# Antibody Fv design against a penicillin-binding C-terminal domain-containing protein

The target is a penicillin-binding C-terminal domain-containing protein from unclassified Elusimicrobiota.

Target sequence: MARNKMKSTTTFEEREIPCHRLASVSIEYPRNGETITHPSYTVQISAIPEAIGVEISIDGGEWLACRESLGLWWYDWERYEPGEHRLLVRISKDGGIVETSTPRRFTVILPS

Starting Fv, with heavy (H:) and light (L:) chains each numbered sequentially: VH: EVQLVESGGGLIQPGGSLRLSCVVSGFIFSSSQMSWIRQAPGKGLEWVSVITSSGNIKYADSVKGRFTISRDSSQNTLYLQMNSLRAEDTAVYYCARLRYLFNAWGQGTLVTVSS VL: DIQMTQSPSPLSASVGDRVTITCQASQDIFFMLNWYQQKPGKAPKLLIHDADFLKAGVPSRFSGSGSGTDFTFTISSLQPEDIATYYCQQGDNYPWTFGGGTKVEIK

Predicted structure:
Amino acid sequence: MARNKMKSTTTFEEREIPCHRLASVSIEYPRNGETITHPSYTVQISAIPEAIGVEISIDGGEWLACRESLGLWWYDWERYEPGEHRLLVRISKDGGIVETSTPRRFTVILPS
Amino acid sequence: EVQLVESGGGLIQPGGSLRLSCVVSGFIFSSSQMSWIRQAPGKGLEWVSVITSSGNIKYADSVKGRFTISRDSSQNTLYLQMNSLRAEDTAVYYCARLRYLFNAWGQGTLVTVSS
Amino acid sequence: DIQMTQSPSPLSASVGDRVTITCQASQDIFFMLNWYQQKPGKAPKLLIHDADFLKAGVPSRFSGSGSGTDFTFTISSLQPEDIATYYCQQGDNYPWTFGGGTKVEIK
Repeated sequence: MARNKMKSTTTFEEREIPCHRLASVSIEYPRNGETITHPSYTVQISAIPEAIGVEISIDGGEWLACRESLGLWWYDWERYEPGEHRLLVRISKDGGIVETSTPRRFTVILPS
Repeated sequence: EVQLVESGGGLIQPGGSLRLSCVVSGFIFSSSQMSWIRQAPGKGLEWVSVITSSGNIKYADSVKGRFTISRDSSQNTLYLQMNSLRAEDTAVYYCARLRYLFNAWGQGTLVTVSS
Repeated sequence: DIQMTQSPSPLSASVGDRVTITCQASQDIFFMLNWYQQKPGKAPKLLIHDADFLKAGVPSRFSGSGSGTDFTFTISSLQPEDIATYYCQQGDNYPWTFGGGTKVEIK
């Protein structure tokens, strides 16, 4: 997915081969196009060391704080509907600049 | 399957009050972000208010202090209490879930504020 | 508040024409822009999310592009059923705001 993030200085197209891009913030899991079948899932996010906060937006919803642990950022997500979902993450850092990731898209399939 | 049904519109004089209701079905209402959007006759769409999935509430400046959004999860109902109504509040009021592919709108209820 | 300036309004075109509608945000909204179609007497219908992501079931003649402050909505070949008013909407920050709308008519 070639995601243009106009005025962003830090994002690349994702691929299996390259290491993590030089983007300031990136969703590591779920992977783009992943299928989730459990009723809860922990989103894993990487960010540059200068990040003082990471927030997530699920399906265009409000920005929610992620927790920092083990050098990464995490959001414990549950009670989601079946279907296609989209996540965005963003950071704040020294100087107040907010940078937003490219969208992460994936599918949830749950037993009825 | 997803349904949003607004009611409570009508004709009211300036300074009056109305309460709009939106009964929903087909999704988990208690944790859903829900909005009211209005459209004056022949005009564009104007966002009015939101109650977020975490319960945070926001209003357009034009309605702050006069309108109150709330929900009753036991009744699957979103409300908009409108007080101190003015002629410029005349519009069709839509209840909407504005969330990516879970985007859904009701058919609207007309509020007319006229002497 | 983020102001959304939409043009043209209104727009007249012939069946088969390429129609272009633009939307400008008063500040950087990245790609967080949606496009809606509204036919008379009906609620708006989402066509495009995140500037260029076409909702399933929407005809491929509809497309969107742009990021930052400048966004474009295109109908590659206007059809009679595309007579409607089109709105952009930013989803970056509260309050979420709409453009003024573009009424598309067949001449």

All structures and binding outcomes here come from computational prediction, not from measurement.

## Step 1: H:Leu101

Changing H:leucine 101 to arginine is predicted to be strongly deleterious. In the starting design, this CDR-H3 leucine rests against target Glu84. Arginine might seem a natural partner for that acid, but the variant cannot be placed reliably on the target. The site may not accommodate a longer, charged side chain.

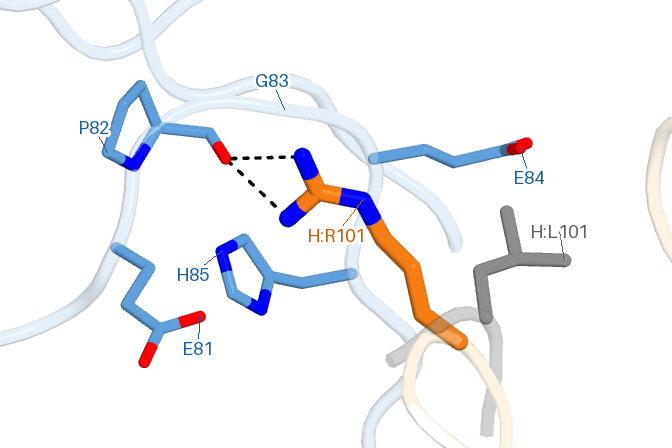
H:leucine 101 to arginine near target Glu81, Glu84 and His85, with the old side chain in gray, the new one in orange and target residues in blue. These views use one predicted model apiece and draw its polar contacts as dashes; the text follows the consensus of the predictions, so the two can differ.

## Step 2: L:Phe53

With L:phenylalanine 53 changed to arginine, the design outperforms the start in silico and becomes the current lead. The CDR-L2 phenylalanine lay against target Glu84 and Arg105. Arginine keeps only the Arg105 contact, bringing two positive charges close together. However, the pose shifts and H:Tyr100 gains a hydrogen bond to Glu84, so the benefit may be indirect.

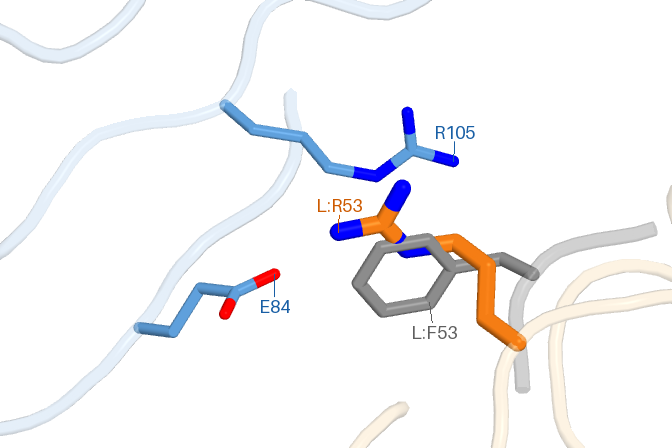
L:phenylalanine 53 to arginine, with target Glu84 and Arg105.

## Step 3: H:Tyr100

The change of H:tyrosine 100 to tryptophan underperforms the current lead by a wide margin in silico. This CDR-H3 tyrosine pairs its backbone with that of target Asp59, packs against Asp59, Glu84, His85 and Arg86, and hydrogen-bonds to Glu84 and Arg105. The variant has no dependable binding mode. In this background, the larger ring or the missing hydroxyl may be responsible.

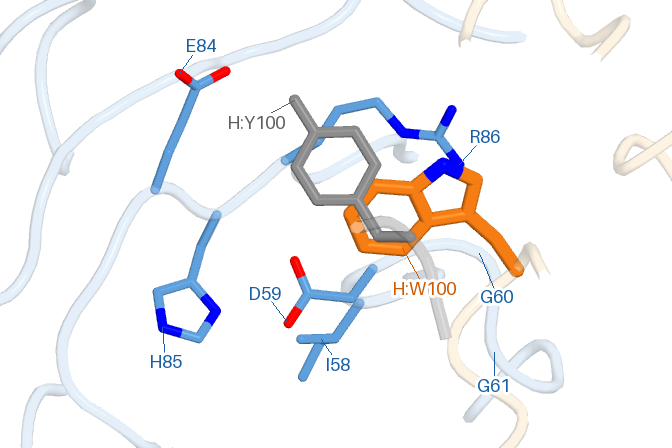
H:tyrosine 100 to tryptophan, overlaid on the earlier pose, with target Asp59, Glu84, His85 and Arg86.

## Step 4: H:Arg99

Changing H:arginine 99 to lysine is predicted to be neutral, and the current lead is kept. The CDR-H3 arginine hydrogen-bonds to the backbone of target Ile58 and Asp59 and lies against Asp59 and Gly61. Lysine retains only the Asp59 packing, while H:Ser53 gains a hydrogen bond to target Glu62. A long, positive side chain may be enough beside this acidic loop.

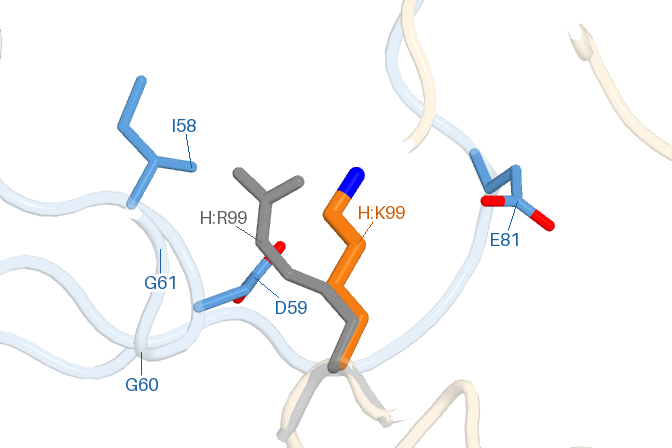
H:arginine 99 to lysine beside target Ile58, Asp59, Gly60 and Gly61.

## Step 5: H:Ser32 and H:Tyr100

Together, H:serine 32 to lysine and H:tyrosine 100 to serine are predicted to be highly deleterious. The CDR-H1 serine only grazes target Glu81, whereas the tyrosine has an extensive footprint, and the variant's placement is uncertain. Removing the aromatic ring is a plausible cause, although the lysine could also contribute.

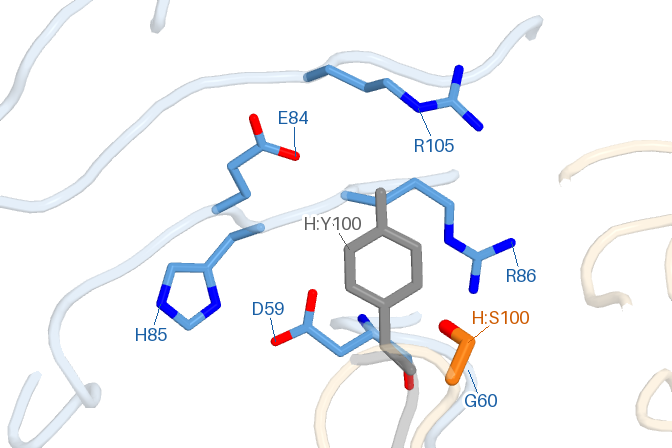
H:tyrosine 100 to serine, with target Asp59, Glu84, His85, Arg86 and Arg105.

## Step 6: H:Arg97

A variant with H:arginine 97 changed to leucine underperforms severely in silico. The arginine, at the base of CDR-H3, forms a salt bridge with target Glu81. Leucine cannot pair with a carboxylate, and no convincing complex emerges, which suggests that this charge pair helps anchor the antibody.

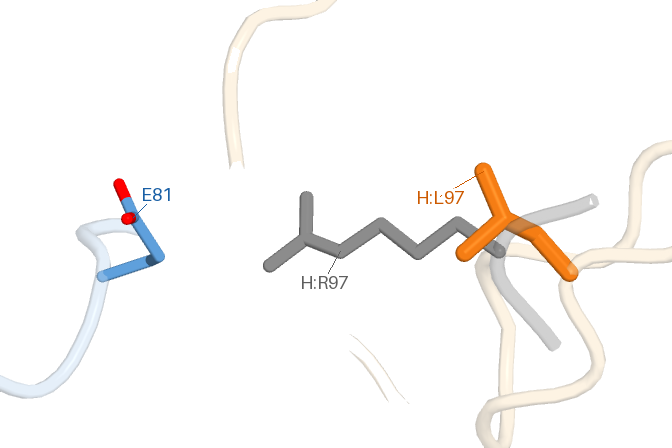
H:arginine 97 to leucine, with target Glu81.

## Step 7: H:Arg99

Changing H:arginine 99 to asparagine is predicted to be deleterious. Like lysine, asparagine keeps the packing against target Asp59 and loses the backbone hydrogen bonds. This time H:Tyr100 also loses its contacts with target Glu84 and His85. Since lysine is tolerated, length or positive charge probably matters more here than the hydrogen bonds themselves.

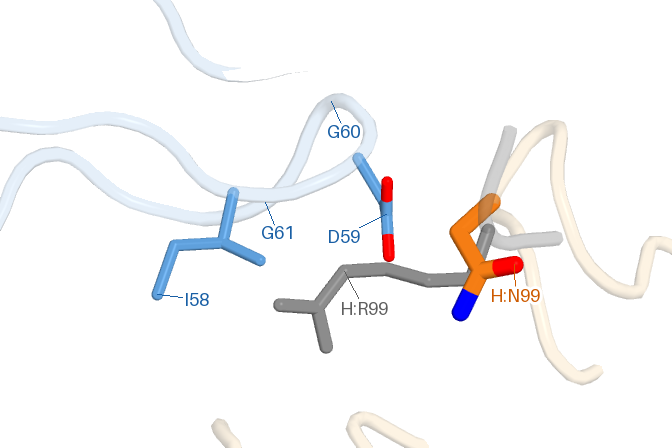
H:arginine 99 to asparagine beside target Ile58, Asp59, Gly60 and Gly61.

## Step 8: H:Leu101

The change of H:leucine 101 to phenylalanine falls far short of the current lead in silico. The leucine's contact with target Glu84 gives way to an unresolved binding mode. Both a charged and an aromatic replacement have now fared badly, so limited room or a need to preserve the shape of CDR-H3 may be the common cause.

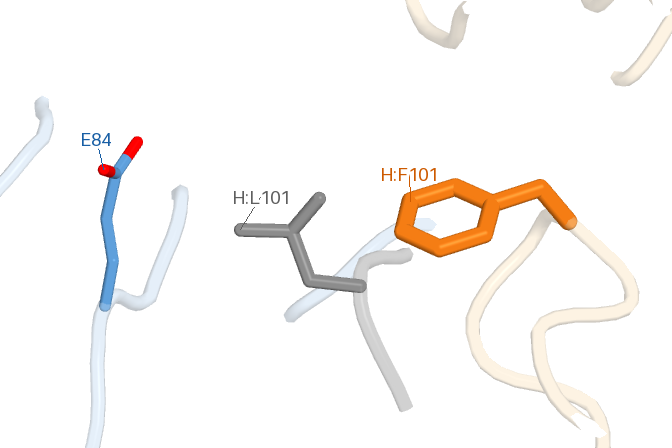
H:leucine 101 to phenylalanine, overlaid on the earlier pose, with target Glu84.

## Step 9: H:Asn56 and L:Phe31

Combining H:asparagine 56 to threonine with L:phenylalanine 31 to tyrosine underperforms in silico. In CDR-H2, the asparagine's hydrogen bond to target Glu62 dwindles to a marginal contact. In CDR-L1, phenylalanine packs against target Arg86, Leu88 and Pro103, while tyrosine keeps only Pro103. Each change gives something up, and their costs cannot be separated.

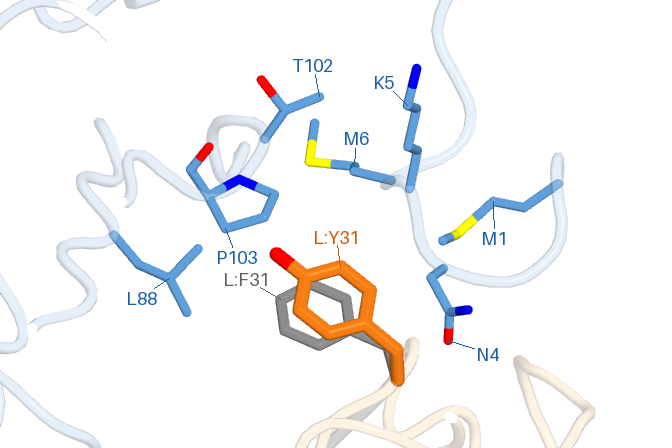
L:phenylalanine 31 to tyrosine, with the old binder overlaid on the new pose, near target Leu88, Thr102 and Pro103.

## Step 10: H:Ser54 and L:Asp92

The pairing of H:serine 54 to histidine and L:aspartate 92 to valine is predicted to be deleterious. The CDR-H2 serine's hydrogen bond to target Glu62 is replaced by glancing contacts with Leu64 and Tyr75. In CDR-L3, the aspartate just reaches target Trp63, and valine only brushes Ser57, Gly60 and Leu88.

The pose moves, giving H:Arg99 a salt bridge to target Glu81 and L:Phe30 contacts with Leu88 and Ser101. These apparently do not make up for the lost hydrogen bonds, which include those from H:Arg99 to Ile58 and from H:Tyr100 to Asp59 and Glu84.

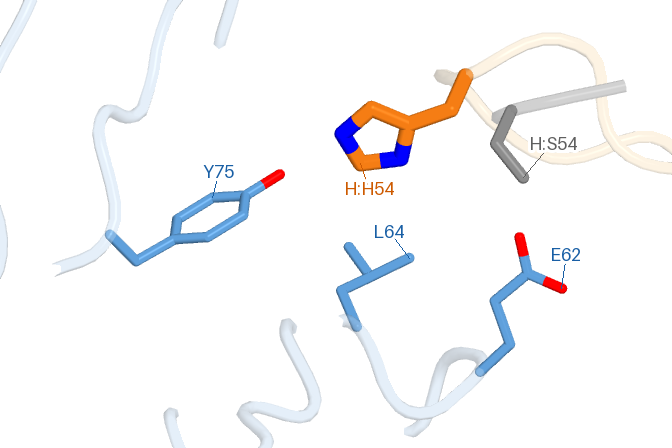
H:serine 54 to histidine, with target Glu62, Leu64 and Tyr75.

## Step 11: H:Phe27 and H:Tyr100

Changing H:phenylalanine 27 to histidine along with H:tyrosine 100 to tryptophan is predicted to be beneficial, and both changes enter the current lead. In CDR-H1, histidine packs against target Glu81, which phenylalanine hardly reached. Tryptophan covers Asp59, Glu84, His85 and Arg86 without the tyrosine's hydrogen bonds. H:Gln33 now contacts target Gly61 and hydrogen-bonds to the backbone of Gly60 and Glu62, while H:Leu101 leaves Glu84.

The same tryptophan fared very badly alone in step 3, so its effect depends on position 27. The more polar histidine may suit Glu81 and let the heavy chain settle differently, but it is never tested alone.

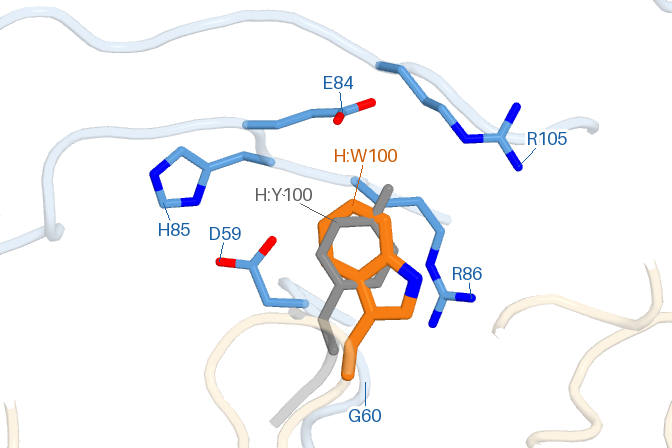
H:tyrosine 100 to tryptophan, with target Asp59, Glu84, His85, Arg86 and Arg105.

## Step 12: H:Ser31

With H:serine 31 changed to tyrosine, the design underperforms badly in silico. This CDR-H1 serine has no consistent contact with the target, yet the variant cannot be positioned with confidence. The contacts do not explain the result.

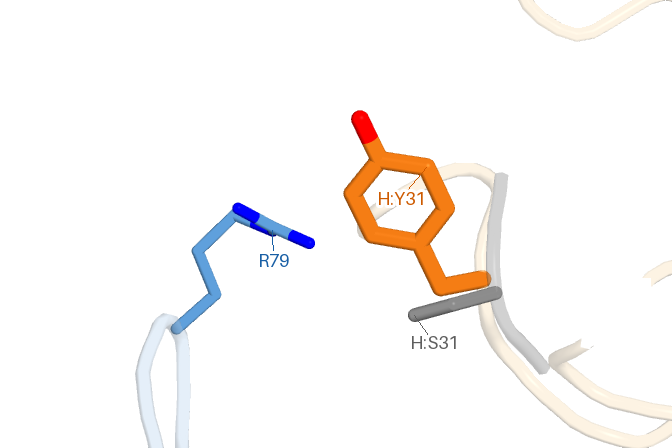
H:serine 31 to tyrosine, overlaid on the earlier pose, with target Arg79.

## Step 13: L:Met32

Changing L:methionine 32 to phenylalanine is predicted to be strongly deleterious. The CDR-L1 methionine sits against target Leu88, and the aromatic variant finds no reliable fit. Both residues are hydrophobic, so shape is the likelier issue: methionine can bend into a space that may exclude a rigid ring.

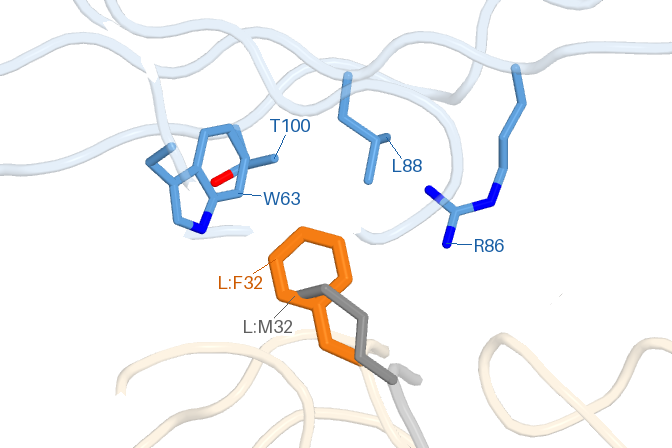
L:methionine 32 to phenylalanine among target Trp63, Arg86, Leu88 and Thr100.

## Step 14: H:Arg97 and H:Arg99

The double change of H:arginine 97 to asparagine and H:arginine 99 to serine greatly underperforms in silico. It removes the side chains that pair with target Glu81 and hydrogen-bond to the backbone of Ile58 and Asp59, leaving the complex poorly defined. This agrees with steps 6 and 7 in suggesting that the acidic surface favors positive charge at both positions.

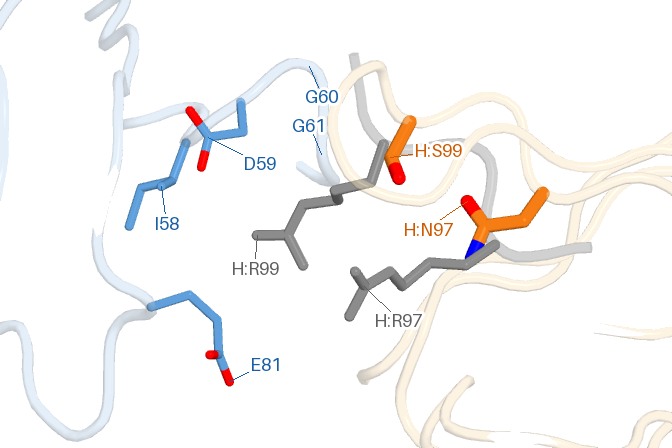
H:arginine 97 to asparagine and H:arginine 99 to serine, with target Ile58, Asp59, Gly61 and Glu81.

## Step 15: L:Phe30

Changing L:phenylalanine 30 to valine outperforms the current lead in silico and is carried forward. The CDR-L1 phenylalanine packed against target Thr100, which valine only skims, but neighboring L:Phe31 gains a contact with target Arg3. The smaller residue may leave the loop freer to seat that neighbor.

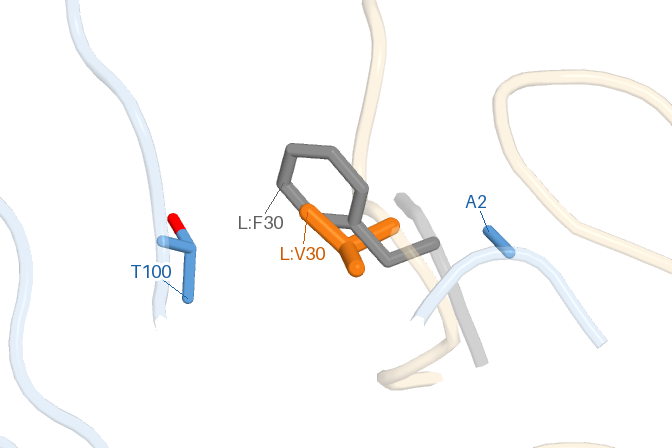
L:phenylalanine 30 to valine, with target Ala2 and Thr100.

## Step 16: H:Ser31 and L:Asp92

Taken together, H:serine 31 to tyrosine and L:aspartate 92 to tyrosine are predicted to be deleterious. H:Tyr31 reaches target Arg79, where serine had no partner. L:Tyr92 keeps the aspartate's backbone hydrogen bond to target Trp63, adds packing there and hydrogen-bonds to Arg90.

The pose shifts, with H:Asn56 packing against target Glu62 and H:Lys58 forming a salt bridge to it. Meanwhile, H:Gln33 loses its hydrogen bonds to the Gly60 and Glu62 backbone, and H:Ser53 loses its backbone bond to Glu62. The new contacts seem to come at the expense of a better grip on this loop.

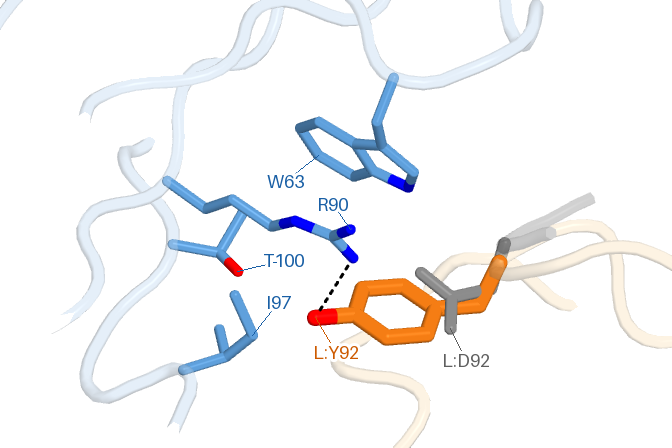
L:aspartate 92 to tyrosine, with target Trp63, Arg90, Ile97 and Thr100.

## Step 17: H:Trp100 and L:Arg53

Changing H:tryptophan 100 to tyrosine and L:arginine 53 to phenylalanine, both returns to the starting residue, underperforms sharply in silico. Tyrosine keeps target Asp59 and Arg86 but not Glu84 or His85. Phenylalanine still packs against target Arg105 and removes the like-charge proximity to Arg3 and Arg105.

H:Leu101 regains Glu84, but hydrogen bonds from H:Gln33 to Gly60, H:Ser53 to Glu62 and H:Arg99 to Asp59 disappear. Relieving the apparent repulsion evidently does not offset these losses, though neither reversal can be singled out.

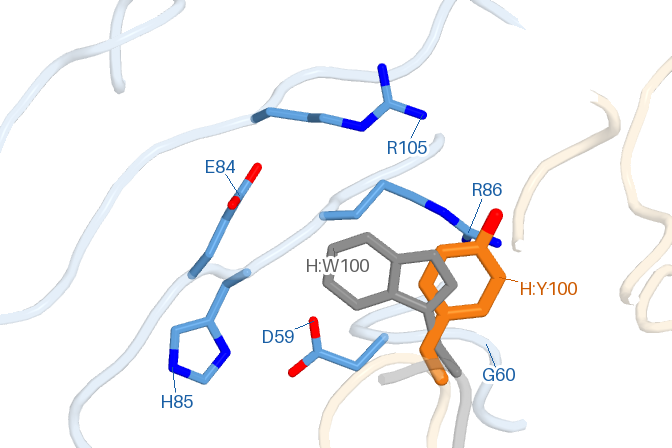
H:tryptophan 100 to tyrosine, with target Asp59, Glu84, His85, Arg86 and Arg105.

## Step 18: L:Phe31

The change of L:phenylalanine 31 to asparagine is predicted to be severely deleterious. The ring lies against target Arg3, Leu88 and Pro103, and without it no trustworthy complex is obtained. A small polar residue probably cannot cover this largely hydrophobic patch, and the reduced packing of tyrosine in step 9 also points toward phenylalanine.

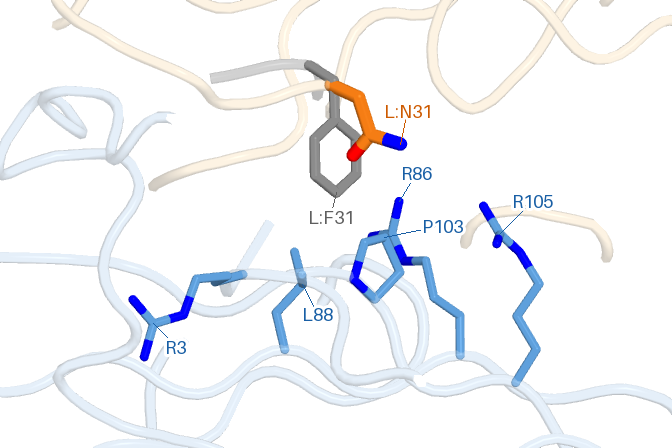
L:phenylalanine 31 to asparagine, with target Arg3, Arg86, Leu88 and Pro103.

## The final design

The best design is the lead from step 15. It carries H:phenylalanine 27 to histidine, H:tyrosine 100 to tryptophan, L:phenylalanine 30 to valine and L:phenylalanine 53 to arginine. It far outperforms the start in silico, and its interface is predicted with confidence.

Final sequence: VH: EVQLVESGGGLIQPGGSLRLSCVVSGHIFSSSQMSWIRQAPGKGLEWVSVITSSGNIKYADSVKGRFTISRDSSQNTLYLQMNSLRAEDTAVYYCARLRWLFNAWGQGTLVTVSS VL: DIQMTQSPSPLSASVGDRVTITCQASQDIVFMLNWYQQKPGKAPKLLIHDADRLKAGVPSRFSGSGSGTDFTFTISSLQPEDIATYYCQQGDNYPWTFGGGTKVEIK

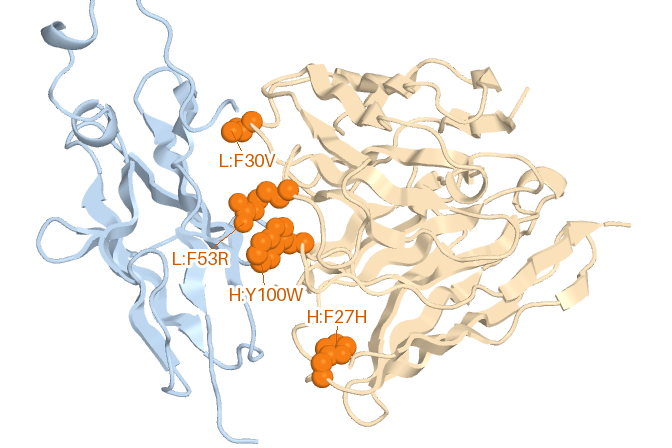
The final complex, with the target in pale blue, the binder in pale orange and side chains that differ from the start as orange spheres.

## What this target wants from a binder

The predictions favor a polar grip on the target's acidic loop from Asp59 to Glu62. H:Thr52, H:Ser53, H:Ser54 and H:Asn56 hydrogen-bond to Glu62, H:Gln33 binds the loop's backbone, and L:Tyr94 and L:Trp96 pack alongside. Positive charge is favored nearby, with arginine at H:97 for target Glu81 and arginine or lysine at H:99 beside Asp59.

The target strand from Glu84 to Arg86 favors aromatic cover from H:Phe102 and H:Trp100, the latter accompanied by H:His27. Target Leu88 favors the hydrophobic pair L:Phe31 and L:Met32, with the smaller valine preferred to phenylalanine at L:30. L:Asp50 forms salt bridges with target Arg86 and Arg105, although it is never varied, and arginine is favored at L:53 despite the like charges around it.

The predictions argue against bulkier residues at H:101 or L:32, tyrosine at H:31, small polar replacements for the rings at H:100 and L:31, and loss of charge at H:97 or H:99. They also disfavor new peripheral contacts that cost hydrogen bonds to the acidic loop.